# A nanobody against a KTSC domain protein

The target is a small KTSC domain-containing protein from Alkalihalobacterium. The site is a helical face and the strand and loops beside it.

Target sequence: MTLSYTTIDTENIESIAYDKTTKKFHVRFKTGEIFVYYAVTEQSYVSFMASNEKENYYLKMIKGKYEERKVS

Starting nanobody: QVQLQESGGGLVQAGGSLRLSCTYSGQTDDILLMGWFRQAPGKERETVATIFFSDDGIQYADAVKGRFTISRDNAKDTVYLEMNSLKPEDTAVYYCASLDSRSIETHEFNWGQGTQVTVSS

Predicted starting complex, target first:
């Protein structure tokens, strides 16, 4: 189980990570806060990665659509 | 690994049409998504259209909706981009790319070499 964060260049999101084994999607904000989203499918994550507007995708398709836990 | 070969680019007048092809081969069993991306000079690479291999779900960038069509022919291991009503602002190098389950955690698309599309006014 290796979790690797990838830097993305959005207004508020610093980096993200996806664990395909546990289906957990991690989002680190530039404020230092980290949120974990549960039961995020590979297809949903890949859609996020292919989006031209990743922060907009997050707000519309991830935030509020999956169980969420603030871990930092 | 997945190998991608694009074809079909060229010079076309505004209002014209082109069809791009991307043939995929190699370790293709784990492909989750393929798509077309483009990069104009001095700009960042952007997504044009994507297709999911699980259910053939399709997404388009707003700038190309209604003009471009992505499709997949499983018998030929080929993904197409039919581009209609082309505009000078569509001028770019177009890249085919795939993302598979082996590399999903590394965020590394497998990229083709690209094909130039030039739309003259």
């Amino acid at each position: 189980m290796t979790l690797s964060y990838t830097t993305i260049d959005t207004e508020n999101i610093e980096s993200i990570a996806y664990d395909k084994t546990t289906k957990k999607f991690h989002v680190r904000f530039k404020t230092g806060e980290i949120f974990v989203y549960y039961a995020v499918t590979e297809q949903s994550y890949v859609s996020f990665m292919a989006s031209n507007e990743k922060e907009n995708y997050y707000l519309k398709m991830i935030k509020g659509k999956y169980e969420e836990r603030k871990v930092s | 690994q997945v190998q991608l070969q694009e074809s079909g680019g060229g010079l076309v007048q505004a209002g014209g049409s082109l069809r791009l092809s991307c043939t995929y081969s190699g370790q293709t069993d784990d492909i989750l998504l393929m798509g077309w991306f483009r990069q104009a000079p001095g700009k960042e690479r952007e997504t044009v259209a994507t297709i999911f291999f699980s259910d053939d779900g399709i997404q388009y960038a707003d700038a190309v909706k209604g003009r471009f069509t992505i499709s997949r022919d499983n018998a030929k291991d080929t993904v197409y981009l039919e581009m209609n009503s082309l505009k000078p602002e569509d001028t770019a190098v177009y890249y085919c790319a795939s993302l598979d389950s082996r590399s999903i955690e590394t965020h590394e698309f497998n990229w083709g070499q690209g094909t130039q599309v030039t739309v003259s006014s």

Numbering runs sequentially along each chain, without an antibody scheme. At the start, the binder's L32 and L33 in CDR1 and F52 in CDR2 lay against the target helix around V46. CDR3 spread from the target's Y18 and K20 to M49 and A50, and framework T47 hydrogen-bonded to the target's A50 and N52.

All structures and outcomes here were computed, not measured. Each trial was compared with the baseline, the best design up to that point.

## CDR1 and CDR2 along the helix

Trial 1, L32D, gave a predicted decrease in binding. The CDR1 leucine had rested on the target's E42 and V46, and the aspartate variant could not be placed with confidence. A carboxylate probably suited neither the acidic neighbour nor the hydrophobic one.

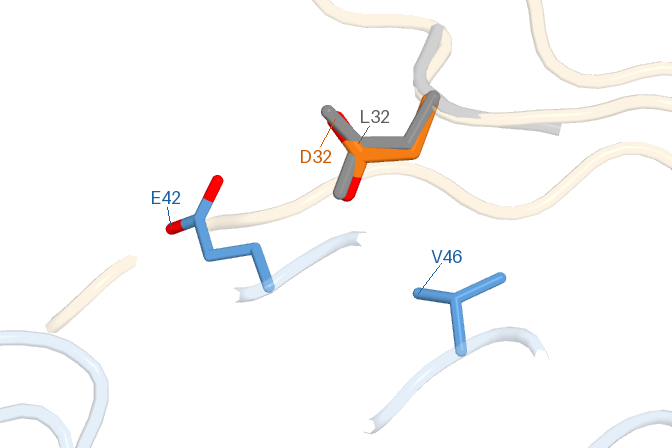
L32D overlaid on the earlier pose near E42 and V46, with the old side chain gray, the new one orange and target residues blue. In every panel, a dashed line is a polar contact in that particular model; only those that persist from model to model count as bonds in the text.

With D55N in trial 2, binding was predicted to be maintained. Both side chains only grazed the target's Q43, so the charge at this edge of CDR2 seemed to matter little.

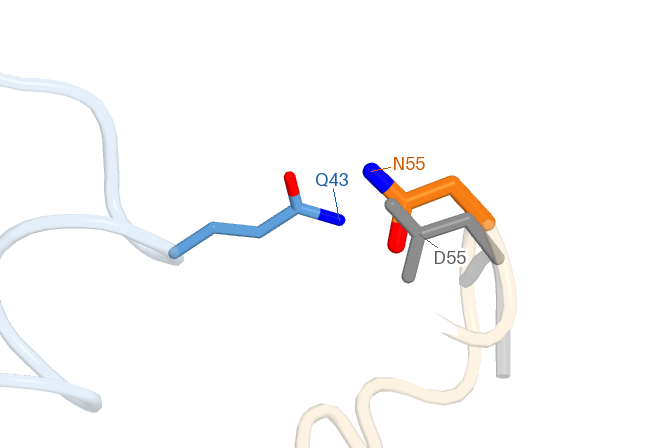
D55N beside the target's Q43.

## CDR3 near Y18 and K20

In trial 3, the S101R variant was predicted to bind better than the baseline. Arginine kept serine's backbone hydrogen bond to the target's K20. Elsewhere, the binder's E105 gained packing against Y18, while L32 lost its packing and T47 lost a hydrogen bond to N52. These exchanges did not clearly explain the gain. S101R was carried forward.

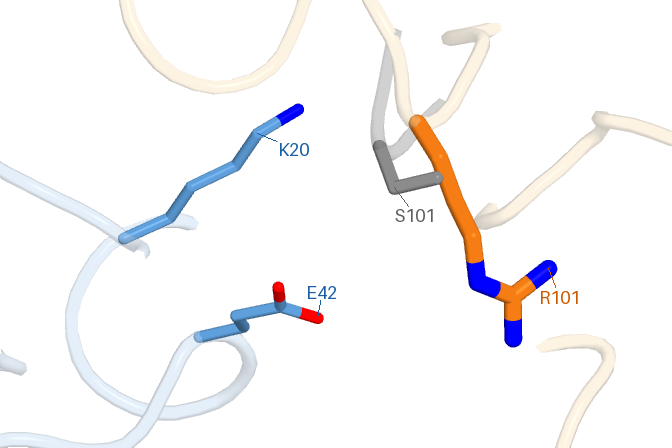
S101R with the target's K20 and E42.

For R102G in trial 4, binding was expected to hold. Arginine and glycine alike only brushed the target's K20, suggesting that this side chain contributed little. The baseline kept R102.

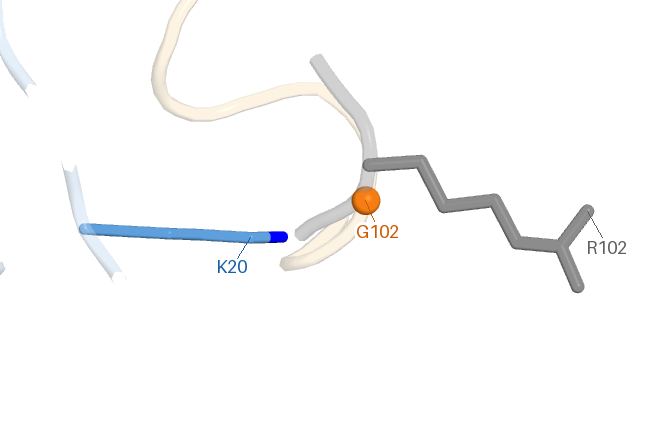
R102G beside the target's K20.

Trial 5 paired L33F with I104P and sharply reduced predicted affinity. The binder's L33 had been skimming V46, and I104 had nestled against Y18, E42 and Y45; the variant had no reliable placement. Proline may have distorted CDR3, or phenylalanine crowded the helix, but the two could not be separated.

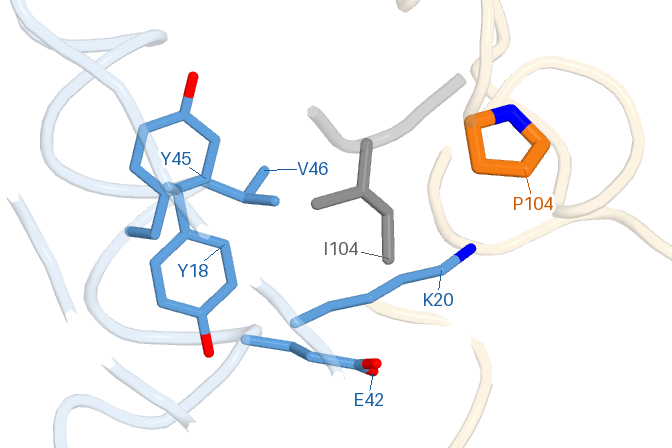
I104P overlaid on the earlier pose, with the target's Y18, K20, E42, Y45 and V46.

With I104R alone, in trial 6, the design ranked far below the baseline in predicted binding. Again no dependable complex emerged. Although the target's E42 offered an opposite charge, the space by Y18 and Y45 apparently preferred a compact hydrocarbon to a long, charged side chain.

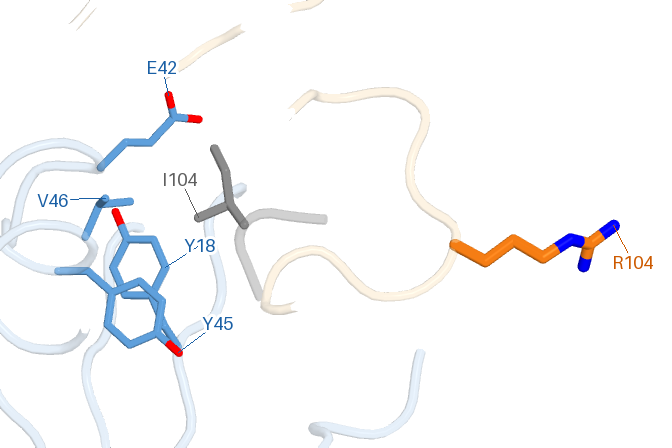
I104R overlaid on the earlier pose, with the target's Y18, E42, Y45 and V46.

## The helical face from Q43 to M49

Trial 7, F52H, brought no real change in predicted binding. Phenylalanine had covered the target's Q43 and V46; histidine kept Q43, gave up V46 and hydrogen-bonded to S47. The binder's L32 and L33 regained packing and T47 its bond to N52, while E105 left Y18. A smaller polar ring seemed a fair trade, but the baseline kept F52.

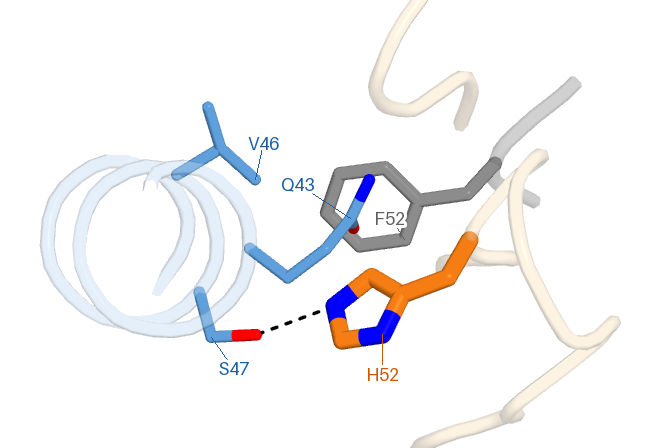
F52H with the target's Q43, V46 and S47.

With F52R and E105T together in trial 8, predicted binding was greatly reduced, and the binder found no convincing position. Besides the ring at 52, it had lost a glutamate that lay along the target's Y18, D19 and K20 and hydrogen-bonded to the K20 backbone. Any relief of repulsion from D19 apparently fell short, though neither change could be blamed alone.

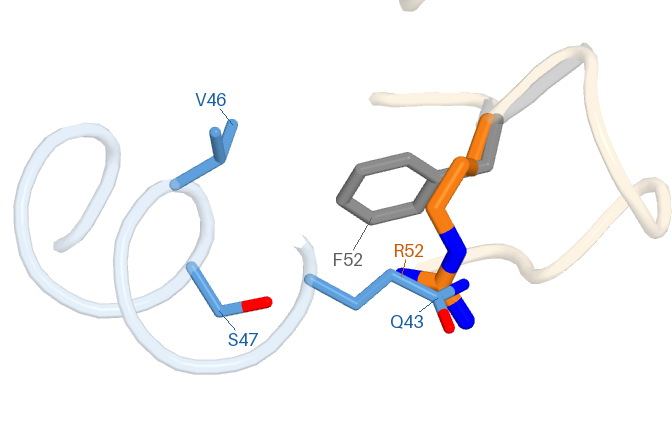
F52R overlaid on the earlier pose, with the target's Q43, V46 and S47.

In trial 9, the H107G variant was predicted to bind worse than the baseline. This CDR3 histidine had leaned on the target's M49, whereas glycine made only glancing contact with Y45 and M49. The lost packing probably outweighed the return of the binder's T47 bond to N52.

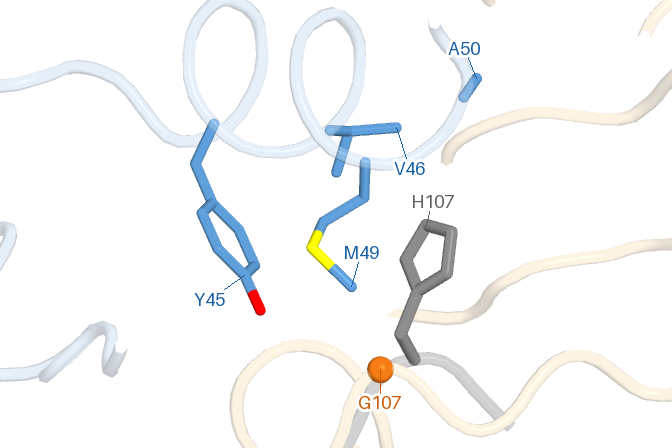
H107G with the target's Y45, V46, M49 and A50.

For F52K with R102L, in trial 10, binding was expected to fall steeply. The ring on the target's Q43 and V46 was gone, and the complex could not be modelled reliably. Since position 102 had tolerated glycine, the lysine was the likelier cause, though this pairing could not establish that.

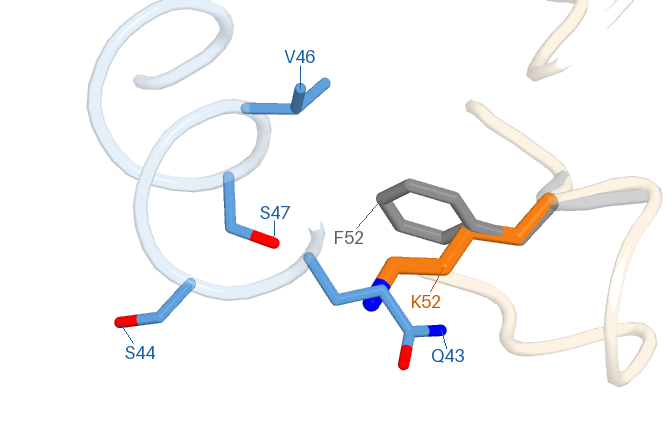
F52K overlaid on the earlier pose, with the target's Q43, S44, V46 and S47.

## CDR3 around Y45

Trial 11 combined L99F with I104L and strongly enhanced predicted affinity. The binder's L99 had packed only on V46, but phenylalanine spanned Y45, V46 and M49. Leucine at 104 kept Y18, E42 and Y45 and added K20.

The pose shifted as well. The binder's E105 formed a salt bridge with K20, giving up its Y18 packing, its bond to the K20 backbone and its unfavorable closeness to D19. H107 hydrogen-bonded to the target's S4 backbone, and T47 regained its bond to N52. Fuller hydrophobic coverage and better charge pairing plausibly both helped, but credit could not be divided between the changes. Both joined S101R in the baseline.

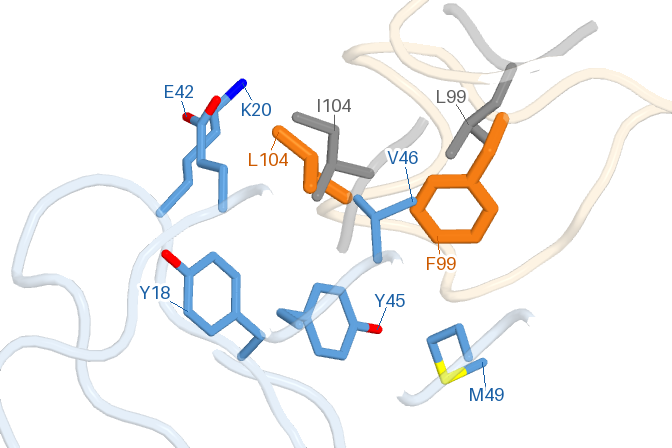
L99F and I104L with the target's Y18, K20, E42, Y45, V46 and M49.

## CDR2 over Q43 and S47

With F52K alone, in trial 12, the design ranked far below the baseline as a predicted binder. Lysine hydrogen-bonded to the target's S47 but lost the packing on Q43 and V46, while the binder's L32 settled against V46. Histidine had made a bond to S47 too, without penalty, so the position seemed to need a flat ring more than a polar partner.

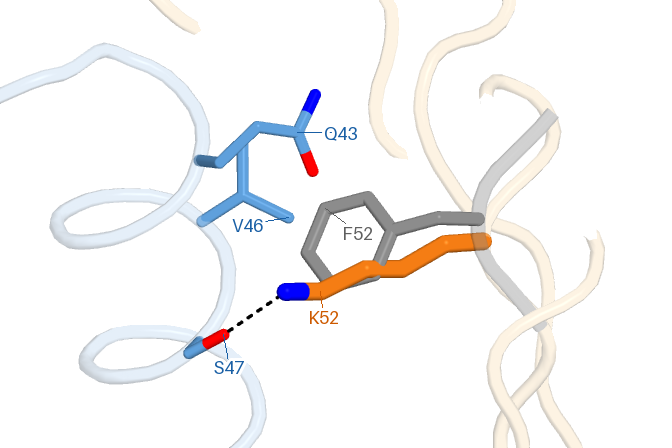
F52K with the target's Q43, V46 and S47.

Trial 13, T50R with F52G, gave a large predicted decrease in binding. The binder's T50 had been at the fringe of A50, and arginine did little more than brush S47 and A50. Glycine at 52 made no lasting contact. This fitted the need for a ring, although the arginine may have carried its own cost.

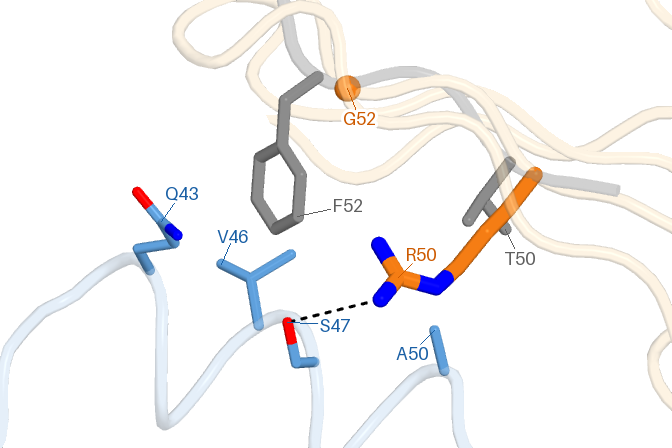
T50R and F52G with the target's Q43, V46, S47 and A50.

## CDR3 from Y18 to A50

With L104V in trial 14, predicted binding was much reduced. Valine still met the target's Y18, K20, E42 and Y45, and the binder's L32 gained packing on E42, so the contacts did not explain the loss. Perhaps the shorter side chain filled the space less snugly.

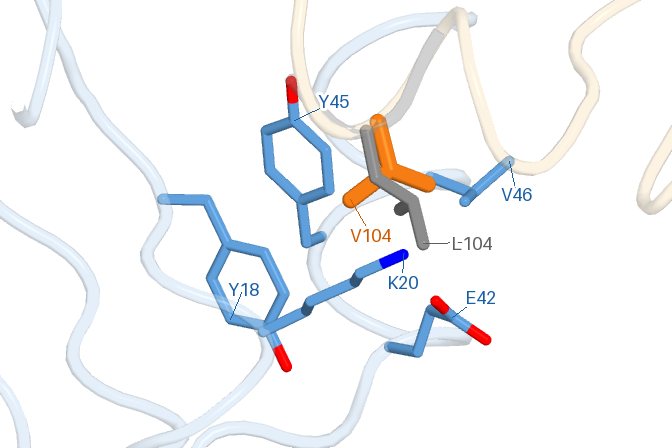
L104V with the target's Y18, K20, E42, Y45 and V46.

In trial 15, the variant with L32F and F109P was predicted to bind far worse than the baseline, and its placement was uncertain. The binder's L32 had been marginal at V46, whereas F109 had lain on M49 and A50. Losing that ring was a plausible cause, but the two changes were confounded.

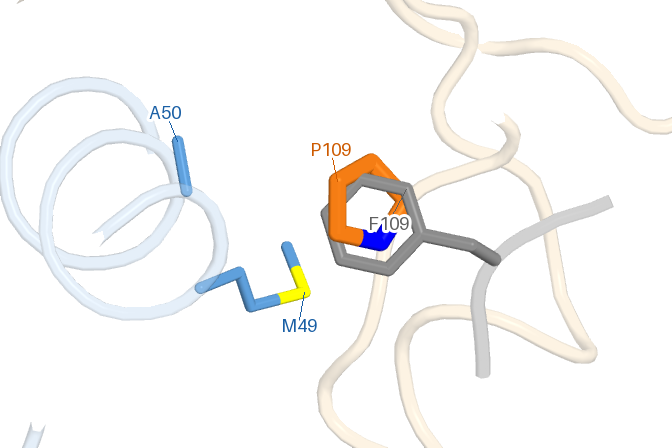
F109P with the target's M49 and A50.

For F109I alone, in trial 16, binding was expected to drop sharply. No trustworthy pose remained, although isoleucine is also hydrophobic. The target's M49 and A50 may have needed the broad face of an aromatic ring.

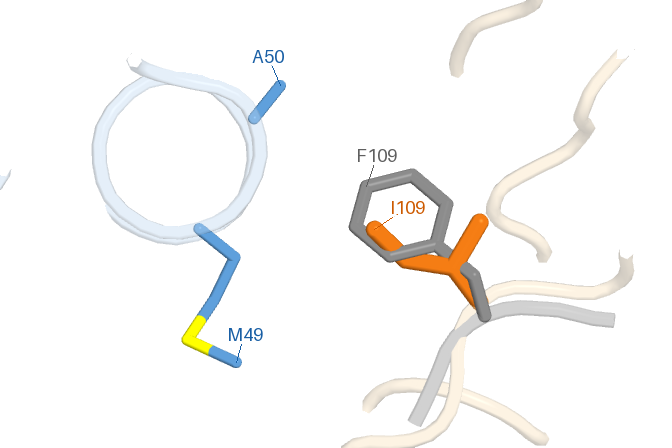
F109I with the target's M49 and A50.

## CDR3 between T6 and M49

Trial 17 made H107G on the current baseline, and it enhanced predicted affinity. In the shifted pose, histidine had packed against the target's T6, A17 and Y18 and hydrogen-bonded to Y45 and the S4 backbone. Glycine only skirted T6, Y45 and M49, but the binder's neighbouring T106 gained a backbone hydrogen bond to T6.

Glycine may have let the loop settle closer. The same change had hurt in trial 9, before F99 arrived to cover M49, which could explain why histidine had become dispensable. H107G was carried forward.

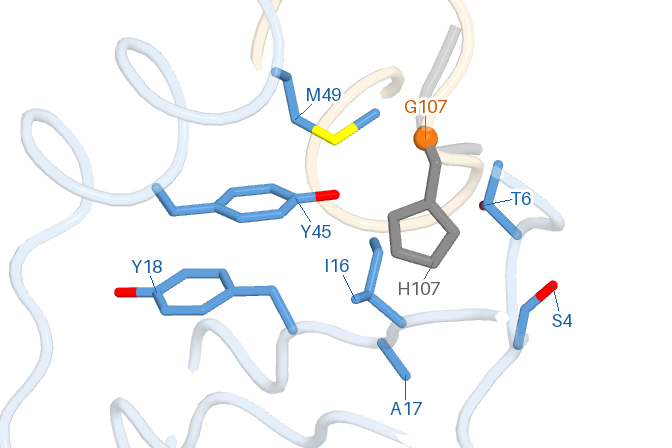
H107G with the target's S4, T6, I16, A17, Y18, Y45 and M49.

With F109L in trial 18, the design ranked far below the baseline in predicted binding. The packing on the target's M49 and A50 gave way to an unresolved pose. Leucine did no better than isoleucine, suggesting that the missing ring mattered more than the branching.

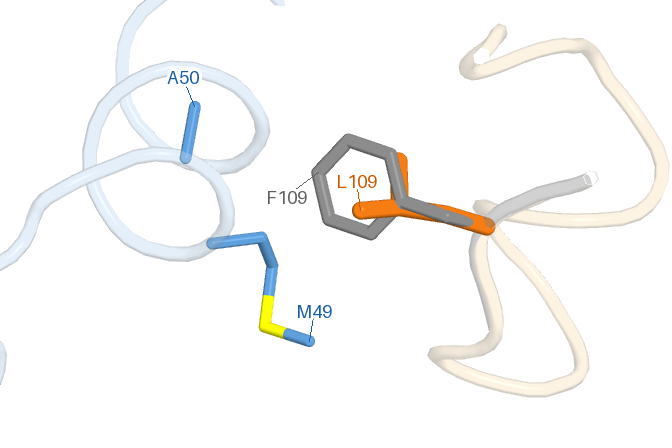
F109L overlaid on the earlier pose, with the target's M49 and A50.

## CDR1 beside E42

Trial 19, L32H, gave a predicted decrease in binding. Both residues sat at the margin of the target's E42 and V46, but the binder's L104 lost its packing on Y18. The effect may have been indirect, through the seating of CDR3.

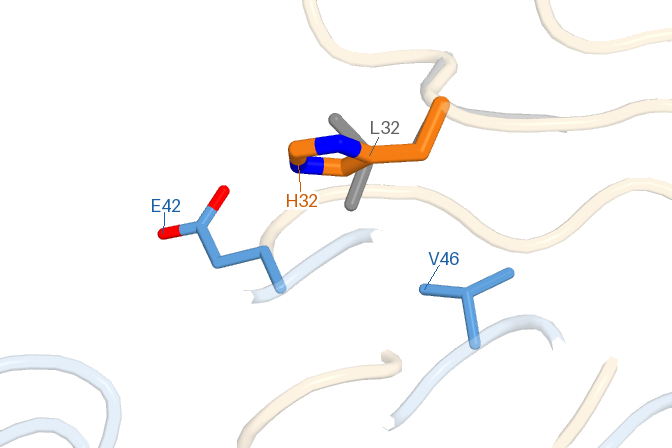
L32H beside the target's E42 and V46.

## What the target wants from a binder

The best design carried L99F, S101R, I104L and H107G. It had a confidently modelled interface and was predicted to bind far better than the start.

Final nanobody: QVQLQESGGGLVQAGGSLRLSCTYSGQTDDILLMGWFRQAPGKERETVATIFFSDDGIQYADAVKGRFTISRDNAKDTVYLEMNSLKPEDTAVYYCASFDRRSLETGEFNWGQGTQVTVSS

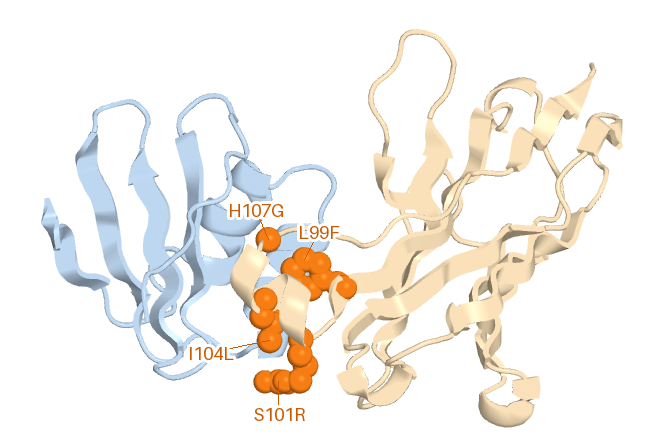
The final complex, with the target pale blue, the binder pale orange and side chains that differ from the start as orange spheres.

The predictions favored broad hydrophobic coverage of the target helix. That meant a ring at binder position 52, phenylalanine or histidine, by Q43 and S47; phenylalanine at 109 on M49 and A50; and F99 across Y45, V46 and M49, paired with L104 against Y18 and Y45. The binder's L33 added packing on V46 and A50.

Around this core, the favored design had salt bridges from the binder's R101 to E42 and from E105 to K20, though R101 also lay near the like-charged K20. T47 hydrogen-bonded to A50 and N52, and T106 to T6. Glycine at 107 was favored only once F99 and L104 were present, while positions 55 and 102 tolerated the single changes tried.

The predictions argued against lysine or loss of the ring at 52, arginine or valine at 104, aliphatic replacements at 109, and aspartate or histidine in place of L32.